Target: DUF4351 domain-containing protein from Clostridium, possibly a single domain of it: MGKAEEELRMTDLGKSLIQEEIEKRKAELLIKMLMQKFKKVSDEYKGKIKILPEETIELIATYIFELNSVEELEKYF

Starting antibody Fv, with heavy (HC) and light (LC) chains each numbered sequentially: VH: EVQLVESGGGLVQPGGSLRLSCAASGFTVSNYRIHWVRQAPGKGLEWVASIKSSQGSTYYADSVKGRFTISADTSKNTAYLQMNSLRAEDTAVYYCARTLFLTGLDYWGQGTLVTVSS VL: DIQMTQSPSSLSASVGDRVTITCRASQSIYFVLAWYQQKPGKAPKLLIYSADKLESGVPSRFSGSRSGTDFTLTISSLQPEDFATYYCQQHRYNPYTFGQGTKVEIK

Modelled complex:
Amino acid sequence: MGKAEEELRMTDLGKSLIQEEIEKRKAELLIKMLMQKFKKVSDEYKGKIKILPEETIELIATYIFELNSVEELEKYF
Amino acid sequence: EVQLVESGGGLVQPGGSLRLSCAASGFTVSNYRIHWVRQAPGKGLEWVASIKSSQGSTYYADSVKGRFTISADTSKNTAYLQMNSLRAEDTAVYYCARTLFLTGLDYWGQGTLVTVSS
Amino acid sequence: DIQMTQSPSSLSASVGDRVTITCRASQSIYFVLAWYQQKPGKAPKLLIYSADKLESGVPSRFSGSRSGTDFTLTISSLQPEDFATYYCQQHRYNPYTFGQGTKVEIK
């Protein structure tokens, strides 16, 4: 494994860590929005939301006014 | 059992008006986005309008904007489509349907026929 | 407006065949796409929501998939009752738009 290959691998790791942090922050924001709207989100649902794909988190946030309860998210876990 | 029943279709002259009703049972209308979708004879599906009555949120297709008005009466659990200035190209079967969040149109009525002809 | 280009417009197949219908969105709609079945004289019926999720009560021979803006409905083993017209629909952006439909005829 050459030095150039190792440098590319390290750059890919850095991009992966940044993307993971962005997804974590978006999930945390969504949880705050859900708590504001519904007053409570169970620890079970918080855990499930944190591992959702970024695209899914963004769509849930976009359509949050269409939700009647947090339980309606079950179809997406 | 979730059910949607359309009514109010019929024959009308160009320039006339009709009001369609979508009576819902088995769910509360204000919890869902209610849609009207139409299908001209032998043609495909065309989305017309939607309402989320709990939020006063409405949207219209450009082809009907300014002529059609979607509304809901939560005490009657019913949505309406007021159709004014009707044209021949408005001839279609009109369906009402609902969505919840990202589900697509999971329940549909059986449709009501509107014919606009001289 | 988002155009949904559905293909083919019609097809004929035998009972037991694998049938594939495709839909392409003119721009990204994320996964906010549904597939409907419509039999003559009847209202459409939801088959697939959110691109790949099977609606309750729909036979498991139906499936959906997504690759970018390309969406696919697959019937793994066509049955006589699957004779119908199939529509895709995006509902990410207003106005909501349907594909033009695919008529599936059983040989």
């Amino acid at each position: 494994m050459g030095k150039a290959e190792e440098e590319l691998r390290m750059t890919d790791l850095g991009k992966s860590l940044i993307q993971e942090e962005i997804e974590k922050r978006k999930a945390e924001l969504l949880i705050k929005m859900l708590m504001q709207k519904f007053k409570k989100v169970s620890d079970e649902y918080k855990g499930k939301i944190k591992i959702l794909p970024e695209e899914t988190i963004e769509l849930i946030a976009t359509y949050i006014f269409e939700l009647n309860s947090v339980e309606e998210l079950e179809k997406y876990f | 059992e979730v059910q949607l029943v359309e009514s109010g279709g019929g024959l009308v002259q160009p320039g006339g008006s009709l009001r369609l009703s979508c009576a819902a049972s088995g769910f509360t209308v204000s919890n869902y986005r209610i849609h009207w979708v139409r299908q001209a004879p032998g043609k495909g599906l065309e989305w017309v309008a939607s309402i989320k009555s709990s939020q006063g949120s409405t949207y219209y297709a450009d082809s009907v904007k300014g002529r059609f008005t979607i509304s809901a009466d939560t005490s009657k659990n019913t949505a309406y489509l007021q159709m004014n200035s009707l044209r021949a190209e408005d001839t279609a079967v009109y369906y009402c349907a609902r969505t919840l969040f990202l589900t697509g149109l999971d329940y549909w009525g059986q449709g009501t026929l509107v014919t606009v002809s001289s | 407006d988002i155009q949904m280009t559905q293909s083919p417009s019609s097809l004929s197949a035998s009972v037991g065949d694998r049938v594939t219908i495709t839909c392409r969105a003119s721009q990204s709609i994320y996964f906010v796409l549904a597939w409907y079945q419509q039999k003559p004289g009847k209202a459409p019926k939801l088959l697939i929501y959110s691109a790949d999720k099977l609606e309750s009560g729909v036979p498991s021979r139906f499936s959906g998939s997504r690759s970018g803006t390309d969406f696919t409905l697959t019937i793994s083993s066509l049955q006589p009752e699957d004779f119908a017209t199939y529509y895709c629909q995006q509902h990410r952006y207003n106005p909501y738009t349907f594909g033009q439909g695919t008529k599936v005829e059983i040989k």

Every structure and binding outcome here comes from computation, not from experiment.

## Round 1

Q: What do HC N31W/L100R/F101W and LC F31G do to the starting design?

A: The variant is far less likely to bind, by the model, and has no reliable pose. In the parent, the HC Asn31 backbone hydrogen-bonds to target Asn68, and HC Leu100 rests against target Glu72. HC Phe101 sits among target Ile60, Tyr63, Leu67, Leu73 and Tyr76, while LC Phe31 covers target Glu55, Thr56 and Leu59. Glycine removes that cover, a plausible cost, though no edit is isolated.

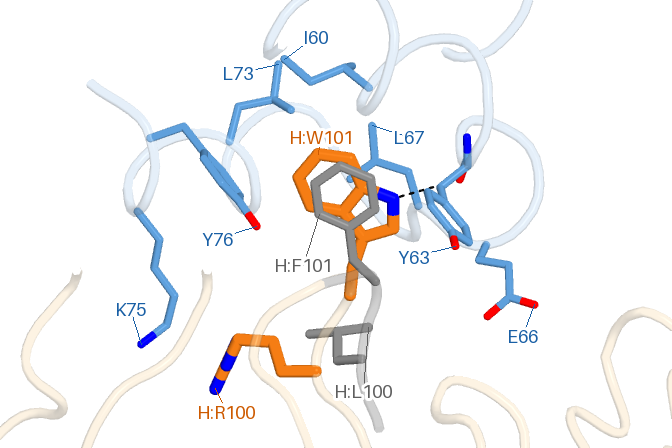
HC F101W/L100R near target Tyr63, Leu67 and Tyr76, with old side chains gray, new ones orange and target residues blue. Here and below, any dashes link polar atoms that lie close in one sampled model; the text goes by what most predictions agree on, which may be fewer bonds.

## Round 2

Q: How does the parent take HC K52N and LC F31R/Y49Q/R92L?

A: Predicted binding is much weaker. The model cannot place this variant with confidence, so only the old contacts offer clues. HC Lys52 only grazed the target, but LC framework Tyr49 lay against target Lys75, and LC Arg92 touched target Leu59. Replacing aromatic rings with flexible polar side chains may cost packing.

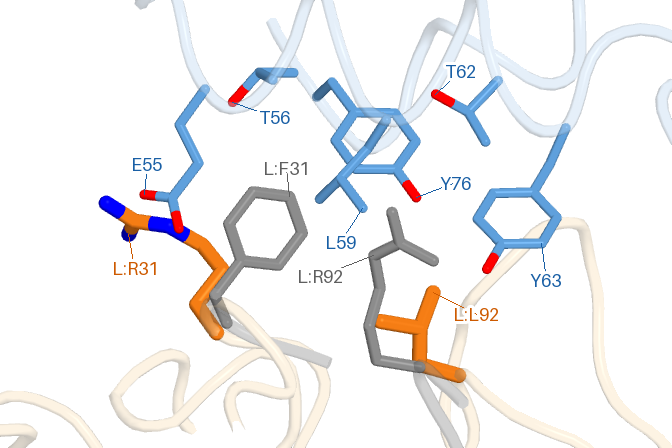
LC R92L/F31R beside target Glu55, Leu59 and Tyr63.

## Round 3

Q: What follows from HC R33Y/L102N/T103K and LC F31K?

A: This is a far poorer predicted binder, with an uncertain pose. Tyrosine cannot keep the salt bridge from HC Arg33 to target Glu66. Asparagine puts a polar group where HC Leu102 met target Tyr63 and Tyr76, and lysine at HC 103 could repel target Lys75. These possible costs cannot be separated from the loss of LC Phe31.

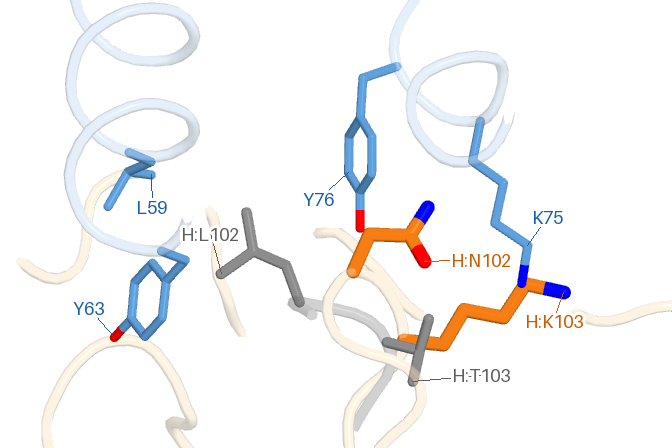
HC L102N/T103K, laid onto the parent's pose, near target Tyr63, Lys75 and Tyr76.

## Round 4

Q: What about HC L100D/L102A, both in CDR-H3?

A: The pair is expected to make a much weaker binder, and no dependable pose emerges. Aspartate at HC 100 would bring negative charge near target Glu72. Alanine at HC 102 is probably too short to fill leucine's place against the target's tyrosines.

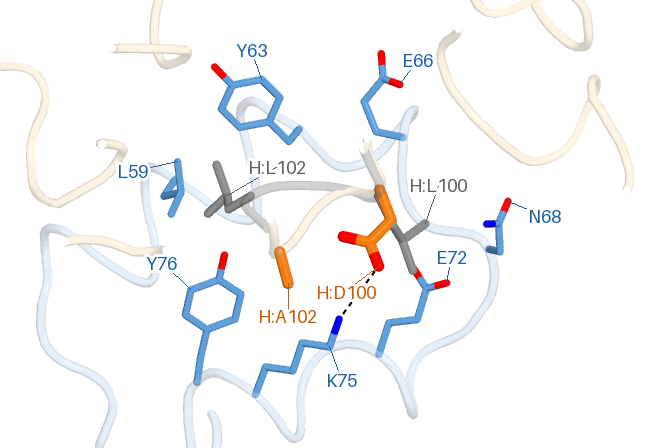
HC L102A/L100D with target Tyr63, Glu72 and Tyr76.

## Round 5

Q: How does HC R33W/L102Y fare?

A: It is predicted to bind more weakly. Tryptophan gives up the charge that paired with target Glu66, and a rigid ring at HC 102 may fit poorly beside target Tyr63 and Tyr76. Without a trustworthy pose, both explanations are tentative.

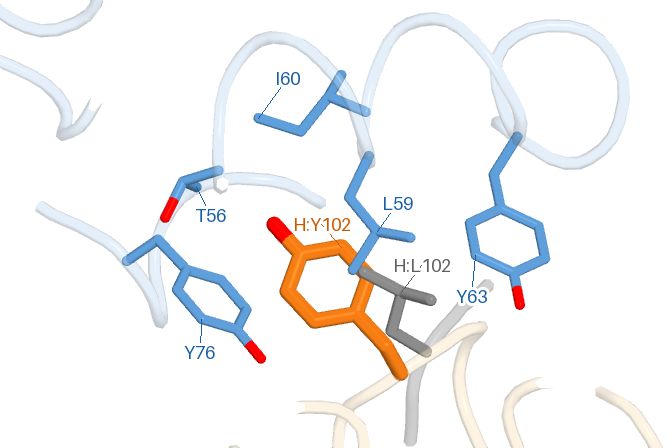
HC L102Y among target Leu59, Tyr63 and Tyr76.

## Round 6

Q: What happens with LC F31V/V32G in CDR-L1?

A: Binding becomes far less likely, by the model, which finds no convincing placement. Both original side chains lay against target Leu59. Shrinking them together probably uncovers this hydrophobic spot, and glycine may also loosen the loop.

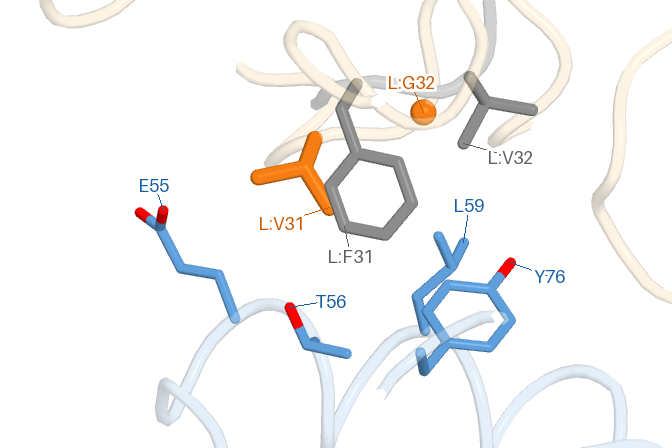
LC F31V/V32G near target Glu55, Thr56 and Leu59.

## Round 7

Q: Where does HC L102M/T103I leave the design?

A: It is predicted to bind more tightly and becomes the parent. HC Met102 keeps leucine's contacts with target Tyr63 and Tyr76 and also reaches Leu59 and Ile60, suggesting that a long, flexible hydrophobic side chain suits this site. HC Ile103 packs against target Lys75 and Tyr76, which threonine only brushed.

Elsewhere, LC Glu55 gains a salt bridge to target Lys75, while LC Arg92 loses its packing and backbone hydrogen bond. The two edits share the credit.

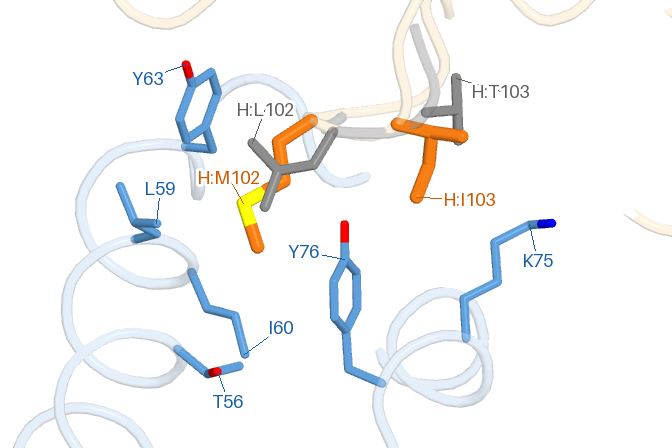
HC L102M/T103I with target Leu59, Ile60, Tyr63, Lys75 and Tyr76.

## Round 8

Q: What is the effect of HC F101Y and LC F31L/V32I/H91N?

A: The result is a much poorer predicted binder, with no credible pose. Tyrosine adds a hydroxyl to the largely hydrophobic site around HC 101, and leucine removes the ring at LC 31. The backbone of LC His91 hydrogen-bonded to target Tyr63, a bond asparagine could in principle keep. The cause remains unresolved.

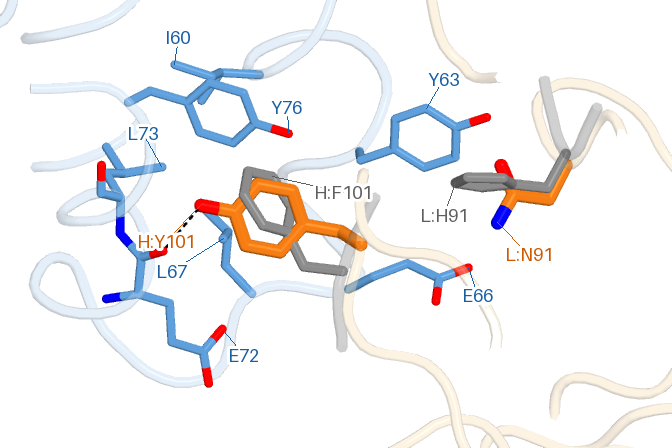
HC F101Y and LC H91N near target Ile60, Tyr63 and Leu67.

## Round 9

Q: How does HC K52R/F101W compare with the parent?

A: Predicted binding is about the same, so the parent stays. HC Trp101 retains phenylalanine's packing partners and adds target Glu72, so the site appears to have room for a larger ring. HC Arg52 trades lysine's salt bridge to target Glu66 and hydrogen bond to the Phe65 backbone for packing and a bond to the Glu66 backbone. Gains and losses may cancel.

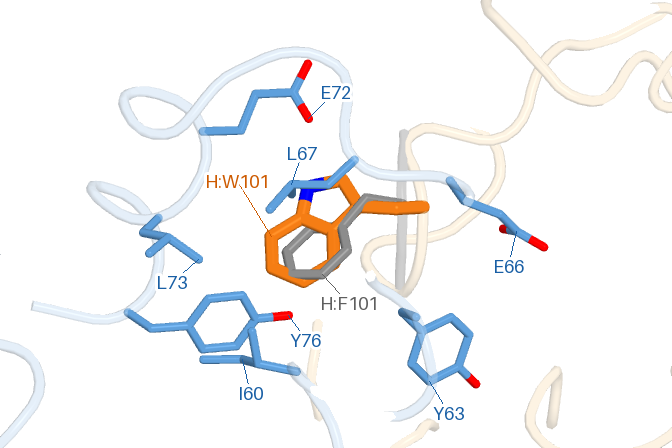
HC F101W among target Ile60, Tyr63, Leu67, Glu72, Leu73 and Tyr76.

## Round 10

Q: What comes of LC Y49D/S50Y?

A: The variant is expected to be a far weaker binder, and its pose is unsettled. LC Tyr49 packed against target Lys75 and hydrogen-bonded to its backbone, while LC Ser50 hydrogen-bonded to target Tyr76. Aspartate may be too short to replace the ring, and tyrosine may crowd serine's place.

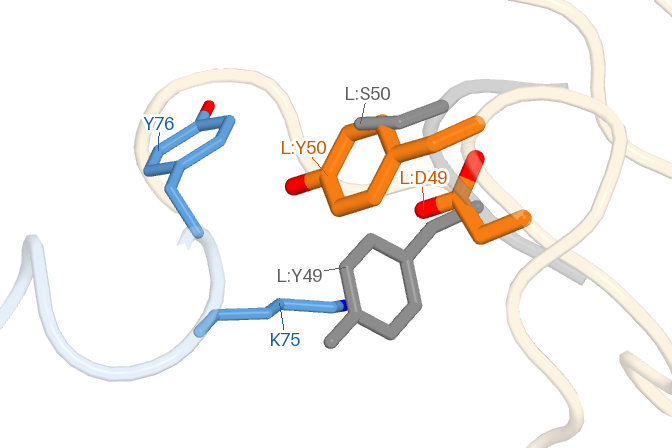
LC S50Y/Y49D beside target Lys75 and Tyr76.

## Round 11

Q: What do HC K52L/L100Q/I103D and LC Y30P bring?

A: They give a better predicted binder, and all are carried forward in the new parent. HC Gln100 hydrogen-bonds to target Glu72, where leucine only packed. HC Asp103 replaces isoleucine's packing with a salt bridge to target Lys75 and a hydrogen bond to Tyr76, as LC Glu55 loses its own bridge to that lysine. Polar partners seem to suit this edge of the site.

HC Leu52 trades lysine's polar bonds for packing on target Phe65 and Glu66, and LC Pro30 keeps tyrosine's contacts with target Glu55 and Leu59. HC Phe101 also gains a backbone-to-backbone hydrogen bond with target Glu66. No single edit can be credited.

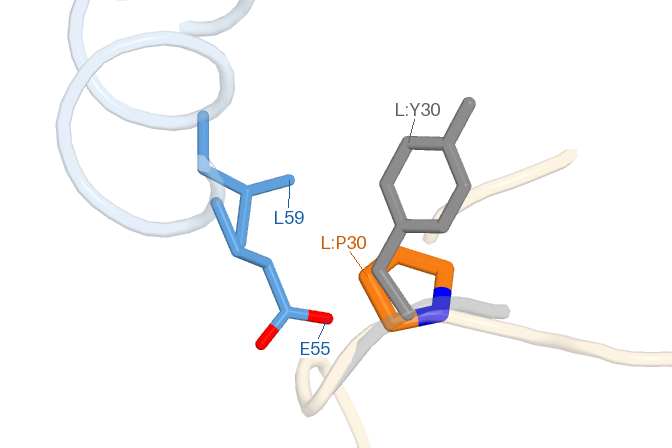
LC Y30P against target Glu55 and Leu59.

## Round 12

Q: How does the design respond to HC N31S/F101Y and LC F31M/Y49E?

A: It is predicted to bind much more weakly and cannot be placed reliably. HC Asn31 bonded through its backbone, which serine shares. The hydroxyl at HC 101 and the rings lost at LC 31 and 49 are therefore likelier suspects.

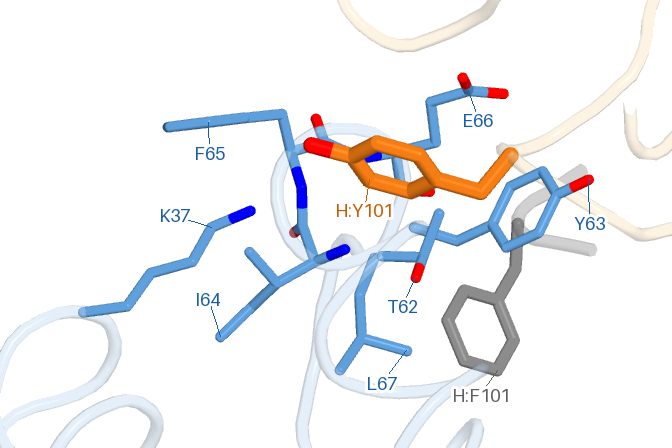
HC F101Y, laid onto the parent's pose, near target Tyr63, Glu66 and Leu67.

## Round 13

Q: What results from HC L52Y and LC R92K?

A: By the model, this variant is far less likely to bind. HC Tyr52 keeps leucine's packing and adds a hydrogen bond to the target Phe65 backbone, while LC Lys92 packs against target Leu59 and Tyr63. HC Arg33 stops packing on target Glu66, and LC Phe31 leaves target Tyr76. These modest shifts do not explain so large a drop.

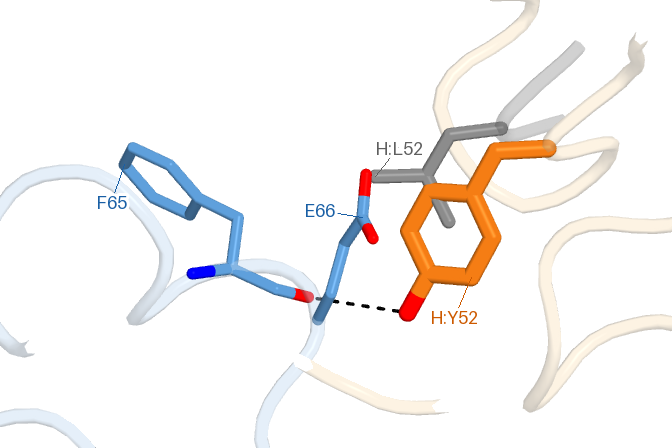
HC L52Y beside target Phe65 and Glu66.

## Round 14

Q: What happens with HC F101A/D103Y and LC V32I/Y49V?

A: A much weaker binder is expected. HC Ala101 still touches target Glu66 and Leu67 but loses Ile60, Tyr63, Leu73, Tyr76 and the backbone hydrogen bond. HC Tyr103 gives up the salt bridge to target Lys75, though it packs there and bonds to the Glu72 backbone. Both edited LC positions keep their partners, so the emptied hydrophobic site is the likeliest cost.

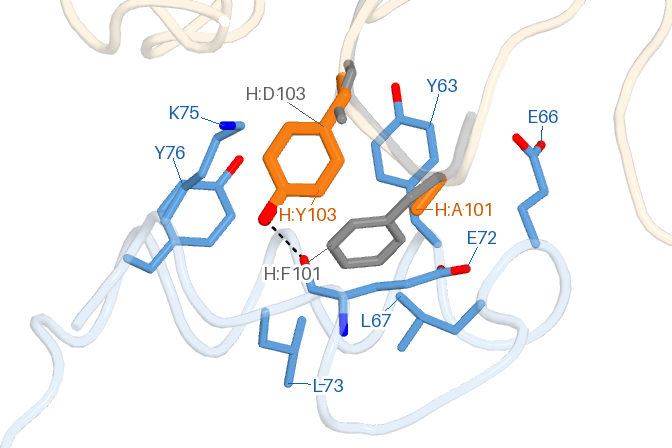
HC F101A/D103Y among target Tyr63, Leu67, Leu73, Lys75 and Tyr76.

## Round 15

Q: How do HC Y32S/L52D/F101L and LC F31S turn out?

A: They make a far poorer predicted binder with no firm pose. HC Tyr32 had little contact to lose, but aspartate at HC 52 could repel target Glu66. The rings at HC 101 and LC 31 also disappear together, probably weakening both hydrophobic patches.

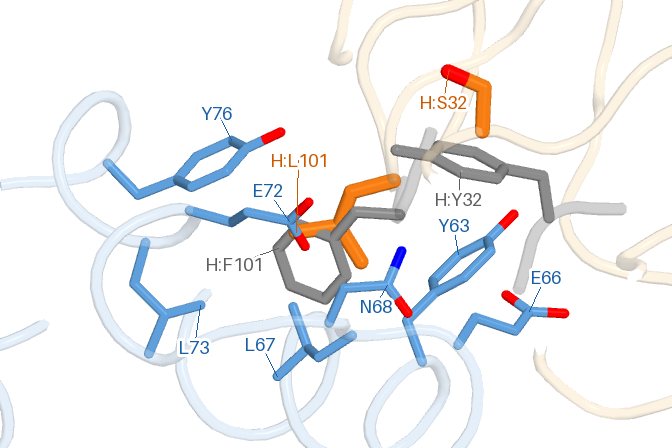
HC F101L/Y32S near target Tyr63, Leu67, Asn68 and Tyr76.

## What the predictions favor

The best design is the parent from round 11, carrying HC K52L/L100Q/L102M/T103D and LC Y30P: VH: EVQLVESGGGLVQPGGSLRLSCAASGFTVSNYRIHWVRQAPGKGLEWVASILSSQGSTYYADSVKGRFTISADTSKNTAYLQMNSLRAEDTAVYYCARTQFMDGLDYWGQGTLVTVSS VL: DIQMTQSPSSLSASVGDRVTITCRASQSIPFVLAWYQQKPGKAPKLLIYSADKLESGVPSRFSGSRSGTDFTLTISSLQPEDFATYYCQQHRYNPYTFGQGTKVEIK

It is a far better predicted binder than the start, although its modelled interface is only moderately confident.

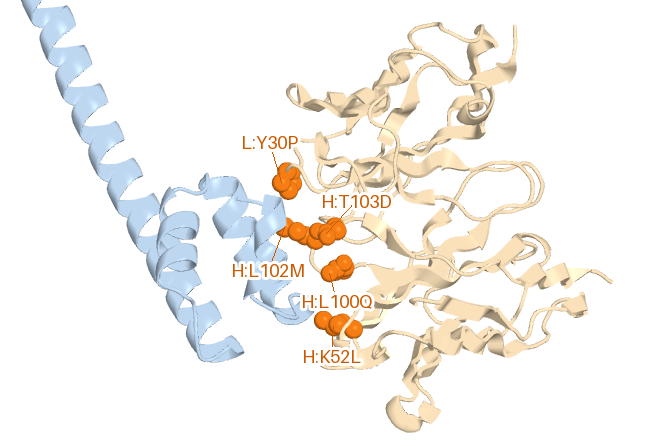
The final complex, with the target pale blue, the binder pale orange and side chains that differ from the start as orange spheres.

The predictions favor hydrophobic packing on the target's helical surface around Leu59, Ile60, Tyr63, Leu73 and Tyr76. HC 101 suits phenylalanine, with tryptophan apparently tolerated, and HC 102 suits flexible methionine. LC Pro30, Phe31 and Val32 cover target Leu59. Every variant replacing LC Phe31 fared much worse, though always alongside other edits.

Around this core, the favored design pairs HC Arg33 with target Glu66, HC Gln100 with target Glu72, HC Asp103 with target Lys75, and LC Arg66 with target Glu55. HC Leu52 rests on target Phe65, LC Tyr49 lies against target Lys75, and small LC Ser50 bonds to target Tyr76.

The predictions argue against small or polar residues in the core, removing the charge at HC 33, and placing like charges beside target Glu66, Glu72 or Lys75. Because edits always came in groups, these preferences remain inferences, and added contacts alone do not ensure tighter predicted binding.